# Designing a minibinder against a Parabacteroides WYL domain-containing protein

The target is a WYL domain-containing protein from Parabacteroides.

Target sequence: MNRIDTILEKERTNTDRIFLYLKEDRLMAFGYSAYFATWLFPELEVIRGSTSEGVKFVYIYFPAASLFSLSDRMTALVGDEYIEIIVPEKINSYREQFEAWMNNIKK

Starting binder sequence: SKRFLLKDMVPEFERKLEKVGGYRLVGRLGEKERNRRVDSIVEEIAEEKGFTEIAAEILKVLMRPRAVIQIAQ

Folding the sequences together gives this model.
Amino acid sequence: MNRIDTILEKERTNTDRIFLYLKEDRLMAFGYSAYFATWLFPELEVIRGSTSEGVKFVYIYFPAASLFSLSDRMTALVGDEYIEIIVPEKINSYREQFEAWMNNIKK
Amino acid sequence: SKRFLLKDMVPEFERKLEKVGGYRLVGRLGEKERNRRVDSIVEEIAEEKGFTEIAAEILKVLMRPRAVIQIAQ
């Protein structure tokens, strides 16, 4: 499992993909990746977490079946540390909406 | 870094699965034996393609529930 700090840092600059990480036989997305995943699959449950330093974040569990469904429409690359799902440009410009969404969740 | 397209791995898996009886035969196995068969096929692919252990584990996690869904269809 990658350190949560490294994962969250990657999400701070993420604009165009969903990163999925394997943890204990489940796939997880964090931050902006989690936000995008809920656009594609609105039924996914958003879960709140905090780092040991108190930094708030969100994550979701991504179903394997949903990944195969997406792989017919979007590029899904499996690598050594994570899966990358490339998000088309027309839906990847939502950083401001994500920040608003995060503010509502953190309340 | 070496990455593979998930959609390319499905045909590779199904081709190898057909050699050992396809979804029909695997669907008659108990869950433990079915998962062992799925994992064995993924390990063959991983060795042939040069995947890391982590990438192979990701593919196993993806293919196990996919096999259940395909058997039910």

All structures and binding changes described here are computed predictions, not laboratory measurements.

Step 1. Q: What do the replacements F4H, M63R and R66H do to the starting binder? A: They are predicted to impair binding greatly, so the start remains the best design so far. Binder H4 keeps the backbone hydrogen bond to target V78 but loses the packing that phenylalanine supplies, while binder M9 now meets that valine. Binder positions 63 and 66 still touch target F68, but binder L6 no longer does. More polar side chains may suit this nonpolar surface poorly, though no single replacement can be blamed.

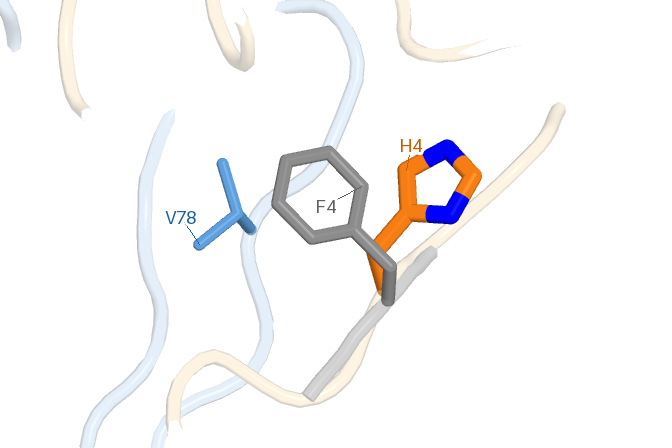
Binder F4H is shown beside target V78, with the old side chain gray, the new one orange and the target blue. These views use one predicted model apiece and draw its polar contacts as dashes; the text follows the consensus of the predictions, so the two can differ.

Step 2. Q: How does K7N, in the binder's first helix, fare? A: Predicted binding is essentially unchanged, and K7 stays. The lysine only grazes target S71, whereas asparagine rests against it and hydrogen bonds to its side chain and backbone. These bonds may do little more than replace bonds to water.

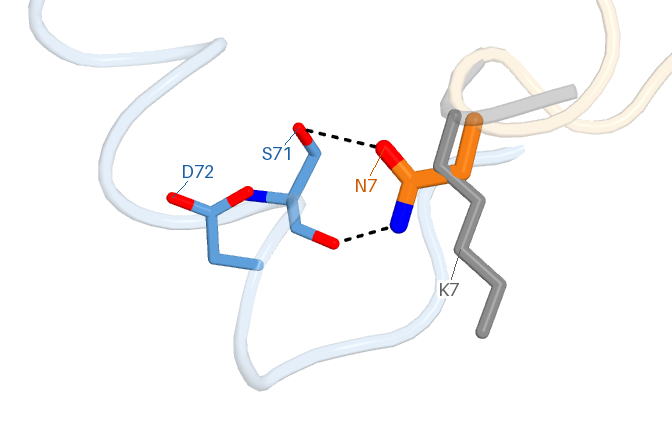
Binder K7N is shown with target S71 and D72.

Step 3. Q: What follows from R66V, in the binder's fourth helix? A: It is predicted to impair binding and is dropped. Valine touches target F68 as arginine does, and contacts appear between binder L62 and target I83 and between binder P65 and target A65. The short valine may cover the aromatic ring less well than arginine's long chain.

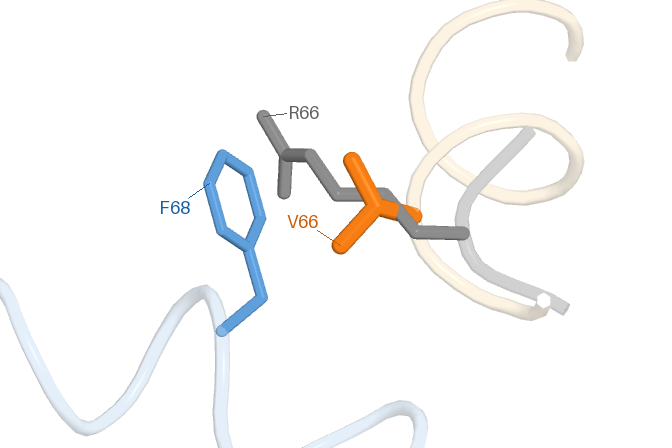
Binder R66V is shown next to target F68.

Step 4. Q: What happens with L6G, in the first helix? A: The replacement is predicted to impair binding severely, so L6 stays. This leucine nestles against target L67, F68 and V78, and its backbone hydrogen bonds to that of target A76. With glycine, the binder cannot be placed reliably on the target. Removing the side chain probably empties a hydrophobic anchor site, and it may loosen the helix too.

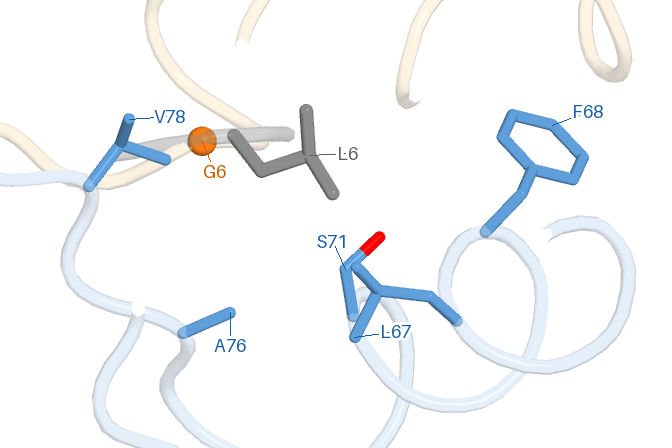
Binder L6G is shown among target L67, F68, S71, A76 and V78.

Step 5. Q: What is the effect of E57P, in the fourth helix? A: Proline is predicted to impair binding and is not kept. Both residues merely brush target L22, but the neighboring binder I58 loses contact with target V78. Proline lacks the backbone hydrogen that a helix uses for bonding, so local distortion is a likely cause.

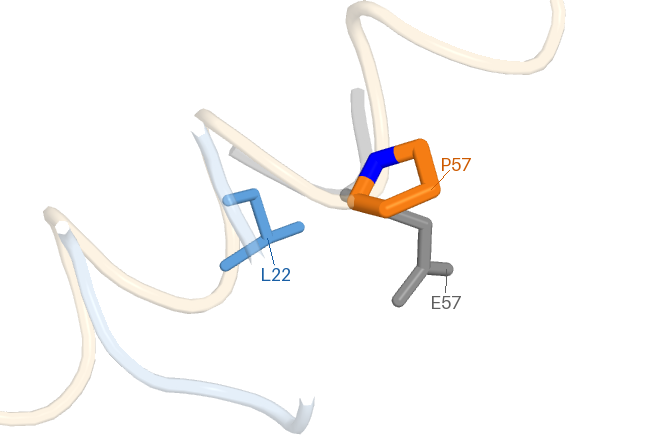
Binder E57P is shown near target L22.

Step 6. Q: How does the binder respond to R66F? A: This replacement is predicted to improve binding and gives the best design so far. Phenylalanine takes over arginine's contact with target F68, and a large nonpolar side chain plausibly matches that ring better than a charged or short one. Elsewhere, binder T52 gains a hydrogen bond to the backbone of target D80, binder P65 meets target A65, and binder I58 parts from target V78.

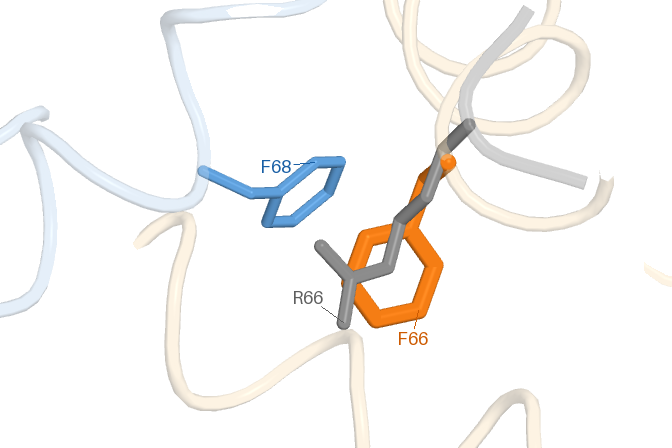
Binder R66F is shown next to target F68.

Step 7. Q: With F66 in place, what comes of F4R in the opening loop plus I58L and V61M in the fourth helix? A: The set is predicted to impair binding and is discarded. Binder R4 retains the backbone bond to target V78. Binder L58 trades target L22 and Y82 for L27, L67 and V78, and binder M61 adds target L27 and A64. However, binder L6 loses target F68, binder L62 loses target L67, and binder E57 approaches the like-charged target D25. These shifts may outweigh the added packing, but their source is not isolated.

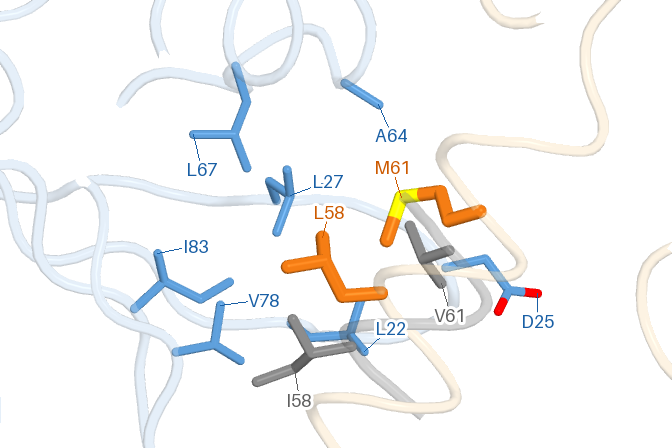
Binder I58L and V61M are shown with target L22, D25, L27, A64, L67, V78 and I83.

Step 8. Q: What do K2R in the opening loop and L62V and P65V in the fourth helix do together? A: They are predicted to improve binding, and all three join the best design so far. Binder R2 forms a salt bridge with target D80, which lysine hardly reaches. Binder V62 keeps target L67 and F68 but gives up A64 and I83, while binder V65 touches target A64 as well as A65. Binder V10 and M63 lose target F68, and binder T52 loses its bond to the target D80 backbone. The salt bridge or the removal of a helical proline could explain the gain, but their effects are not separated.

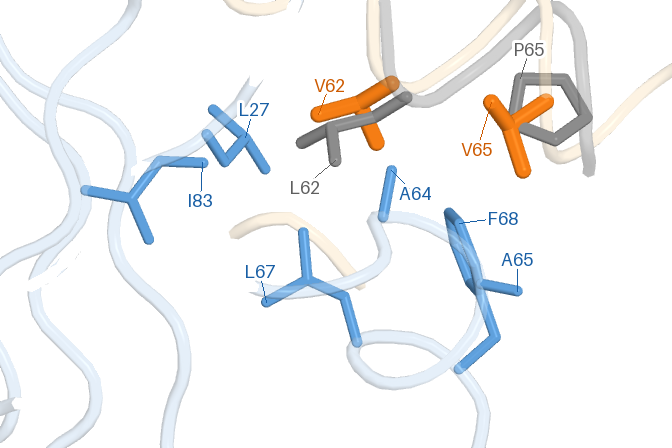
Binder L62V and P65V are shown with target L27, A64, A65, L67, F68 and I83.

Step 9. Q: What does E57P do in this updated binder? A: Here it is predicted to impair binding greatly, and E57 remains. Contact with target L22 is marginal before and after, so the contacts do not explain the loss. Strain in the helix is again a reasonable inference.

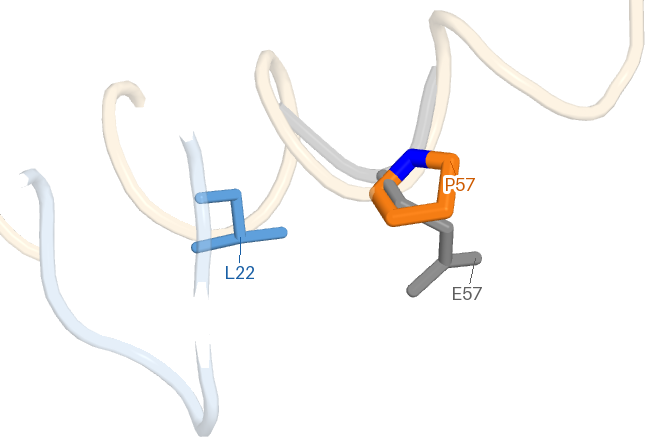
Binder E57P is shown with target L22.

Step 10. Q: How does M9L, in the first helix, turn out? A: Leucine is predicted to improve binding and is carried forward. Methionine has no lasting contact with the target, whereas L9 settles against target V78, probably helping to bury it. Binder T52 also regains its bond to the target D80 backbone, while binder L6 lets go of target V78 and binder I54 of target D80.

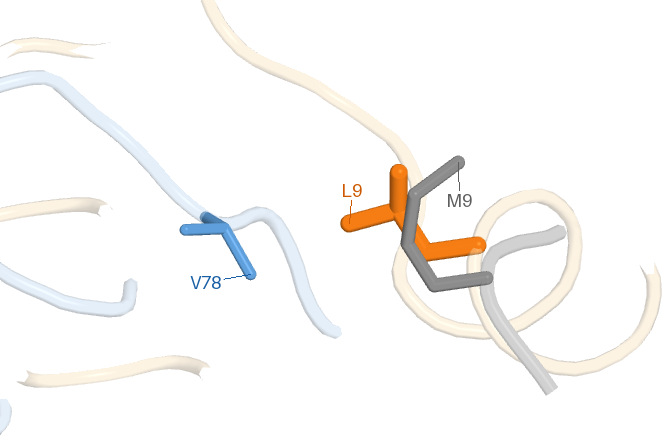
Binder M9L is shown beside target V78.

Step 11. Q: What is the result of L6V? A: Predicted binding holds about level, so L6 is retained. Valine loses target L67 but preserves the contacts with target F68 and A76, including the backbone hydrogen bond. Set beside the glycine result, this suggests that the position needs a nonpolar side chain but accepts a somewhat smaller one.

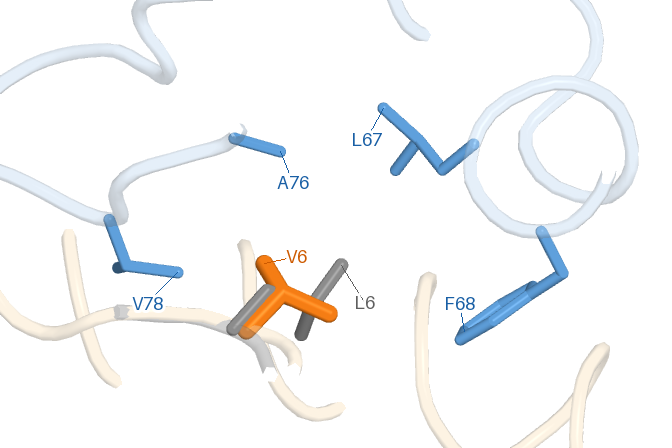
Binder L6V is shown with target L67, F68, A76 and V78.

Step 12. Q: What about V10I in the first helix with V65I and I69V in the fourth? A: Together they are predicted to impair binding, and none is kept. Binder I10 gains firmer contact with target F68, and binder I65 still meets target A64 and A65. The shorter binder V69, however, scarcely reaches target A65. That lost contact or crowding from the added isoleucines could be responsible.

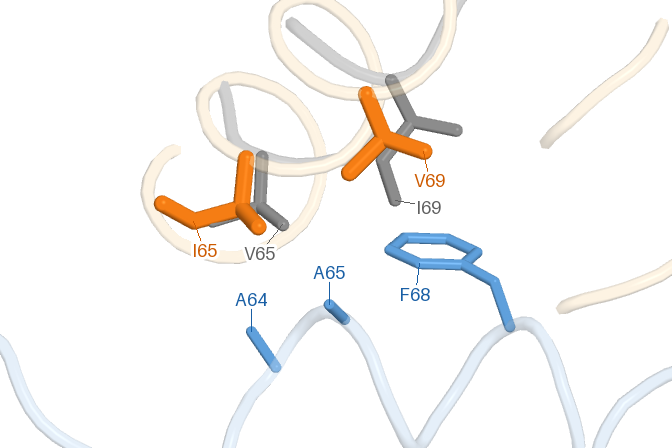
Binder V65I and I69V are shown with target A64, A65 and F68.

Step 13. Q: How does R3E in the opening loop fare alongside I58V and F66W? A: This combination is predicted to impair binding and is set aside. Binder position 3 still lies against target L77, but its salt bridge to target E84 becomes a pairing of negative charges. Binder V58 loses target Y82, and binder W66 stays on target F68. The charge reversal is a plausible cause, even though it ends a like-charge approach to target R17, but the other replacements may contribute.

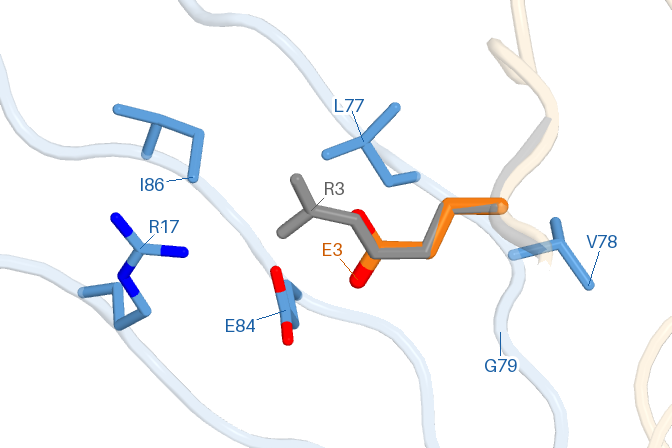
Binder R3E is shown with target R17, L77, V78, G79, E84 and I86.

Step 14. Q: What happens with R2K, the loop replacement T52S, and V62L? A: Little change in binding is predicted, and the best design so far stands. Binder R2 by now only skims target D80, as does lysine, so its earlier salt bridge appears dispensable. Binder S52 preserves threonine's contacts with target D80. Binder L62 exchanges target F68 for I83, while binder M63 picks up target F68 and binder I54 meets target D80, perhaps evening out the trade.

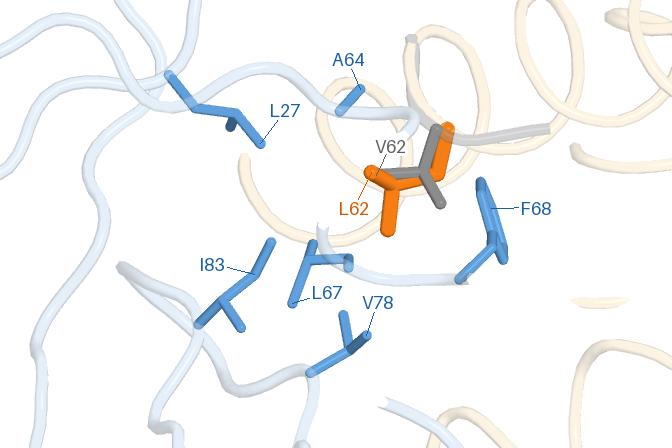
Binder V62L is shown with target L27, A64, L67, F68, V78 and I83.

Step 15. Q: What does I58L do by itself? A: It leaves predicted binding about the same and is not adopted. Leucine meets target L22, Y82 and I83 just as isoleucine does, and binder I54 gains target D80. This hydrophobic patch seems to accept either shape.

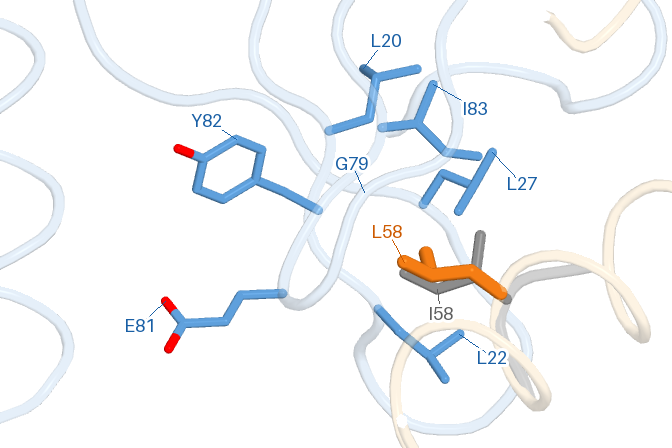
Binder I58L is shown with target L20, L22, L27, G79, E81, Y82 and I83.

Step 16. Q: What comes of L5P, in the opening loop? A: The replacement is predicted to be neutral for binding, and L5 stays. Either side chain leans on target L77. Unlike binder position 57, this site lies outside a helix, which may be why proline is tolerated.

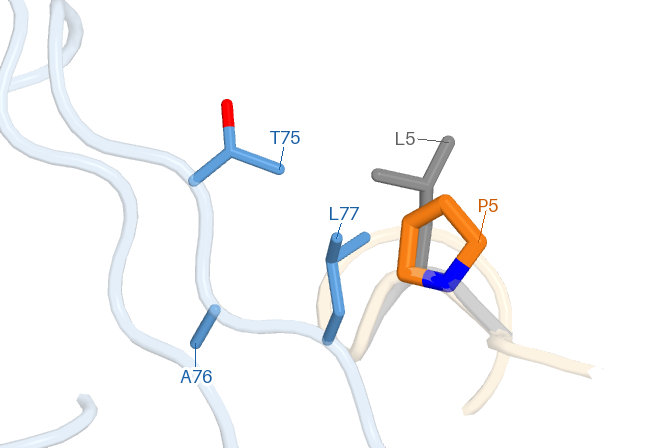
Binder L5P is shown with target T75, A76 and L77.

Step 17. Q: How does E57L affect the design? A: Predicted binding hardly moves, so E57 is kept. Leucine, like glutamate, makes only glancing contact with target L22. The charge therefore seems unnecessary, which supports the idea that proline's cost here comes from the backbone.

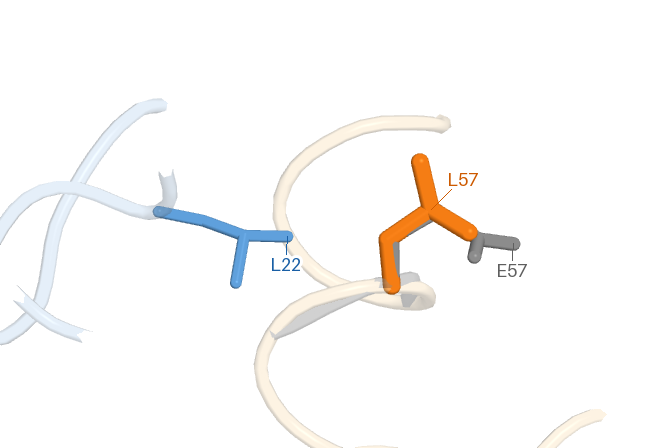
Binder E57L is shown near target L22.

Step 18. Q: What follows from F66L? A: Binding is predicted to stay much as it is, and F66 remains. Leucine maintains the contact with target F68, although binder L6 loses its own. An aromatic ring thus appears optional, provided the nonpolar side chain reaches farther than valine.

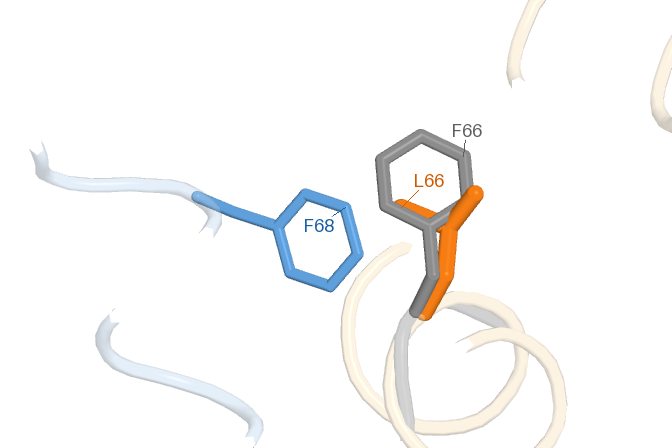
Binder F66L is shown next to target F68.

Step 19. Q: What does V61M do by itself? A: No clear difference in binding is predicted, and V61 stays. Methionine keeps target L22, leaves target D25 and reaches target L27 and A64, without evident benefit. Since I58L is also neutral alone, the loss in step 7 may stem from F4R, from the combination, or from the different surrounding sequence.

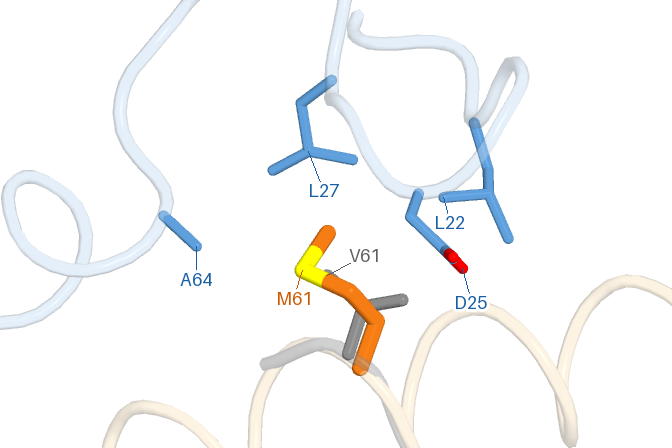
Binder V61M is shown with target L22, D25, L27 and A64.

The best design overall is the one from step 10, which carries K2R, M9L, L62V, P65V and R66F. Together these are predicted to improve binding greatly over the start, and the interface is modelled with confidence.

Final binder sequence: SRRFLLKDLVPEFERKLEKVGGYRLVGRLGEKERNRRVDSIVEEIAEEKGFTEIAAEILKVVMRVFAVIQIAQ

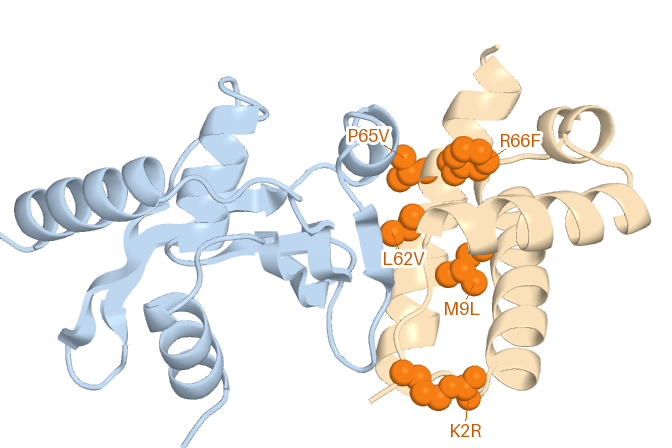
The final complex is shown with the target pale blue, the binder pale orange and the side chains that differ from the start as orange spheres.

The predictions favor a binder that covers the target's nonpolar surface from both the first and fourth helices. In the first, binder position 6 takes leucine or valine against target F68 and A76, and position 9 does better with leucine than methionine beside target V78. In the fourth, binder position 66 favors phenylalanine or leucine on target F68. Binder position 58 accepts isoleucine or leucine, 61 valine or methionine, and 62 valine or leucine, together covering target L22, L67, Y82 and I83. Binder V65 and I69 complete the cover at target A64 and A65, though neither is tested alone.

Around this core, the favored design keeps backbone hydrogen bonds from binder positions 4 and 6 to target V78 and A76, a salt bridge from binder R3 to target E84, and a small hydroxyl-bearing residue at binder position 52 beside target D80. The predictions argue against glycine at binder position 6, proline at 57 and valine at 66. Less certainly, because the evidence comes from combined replacements, they also discourage a negative charge at binder position 3 and a polar side chain at position 4.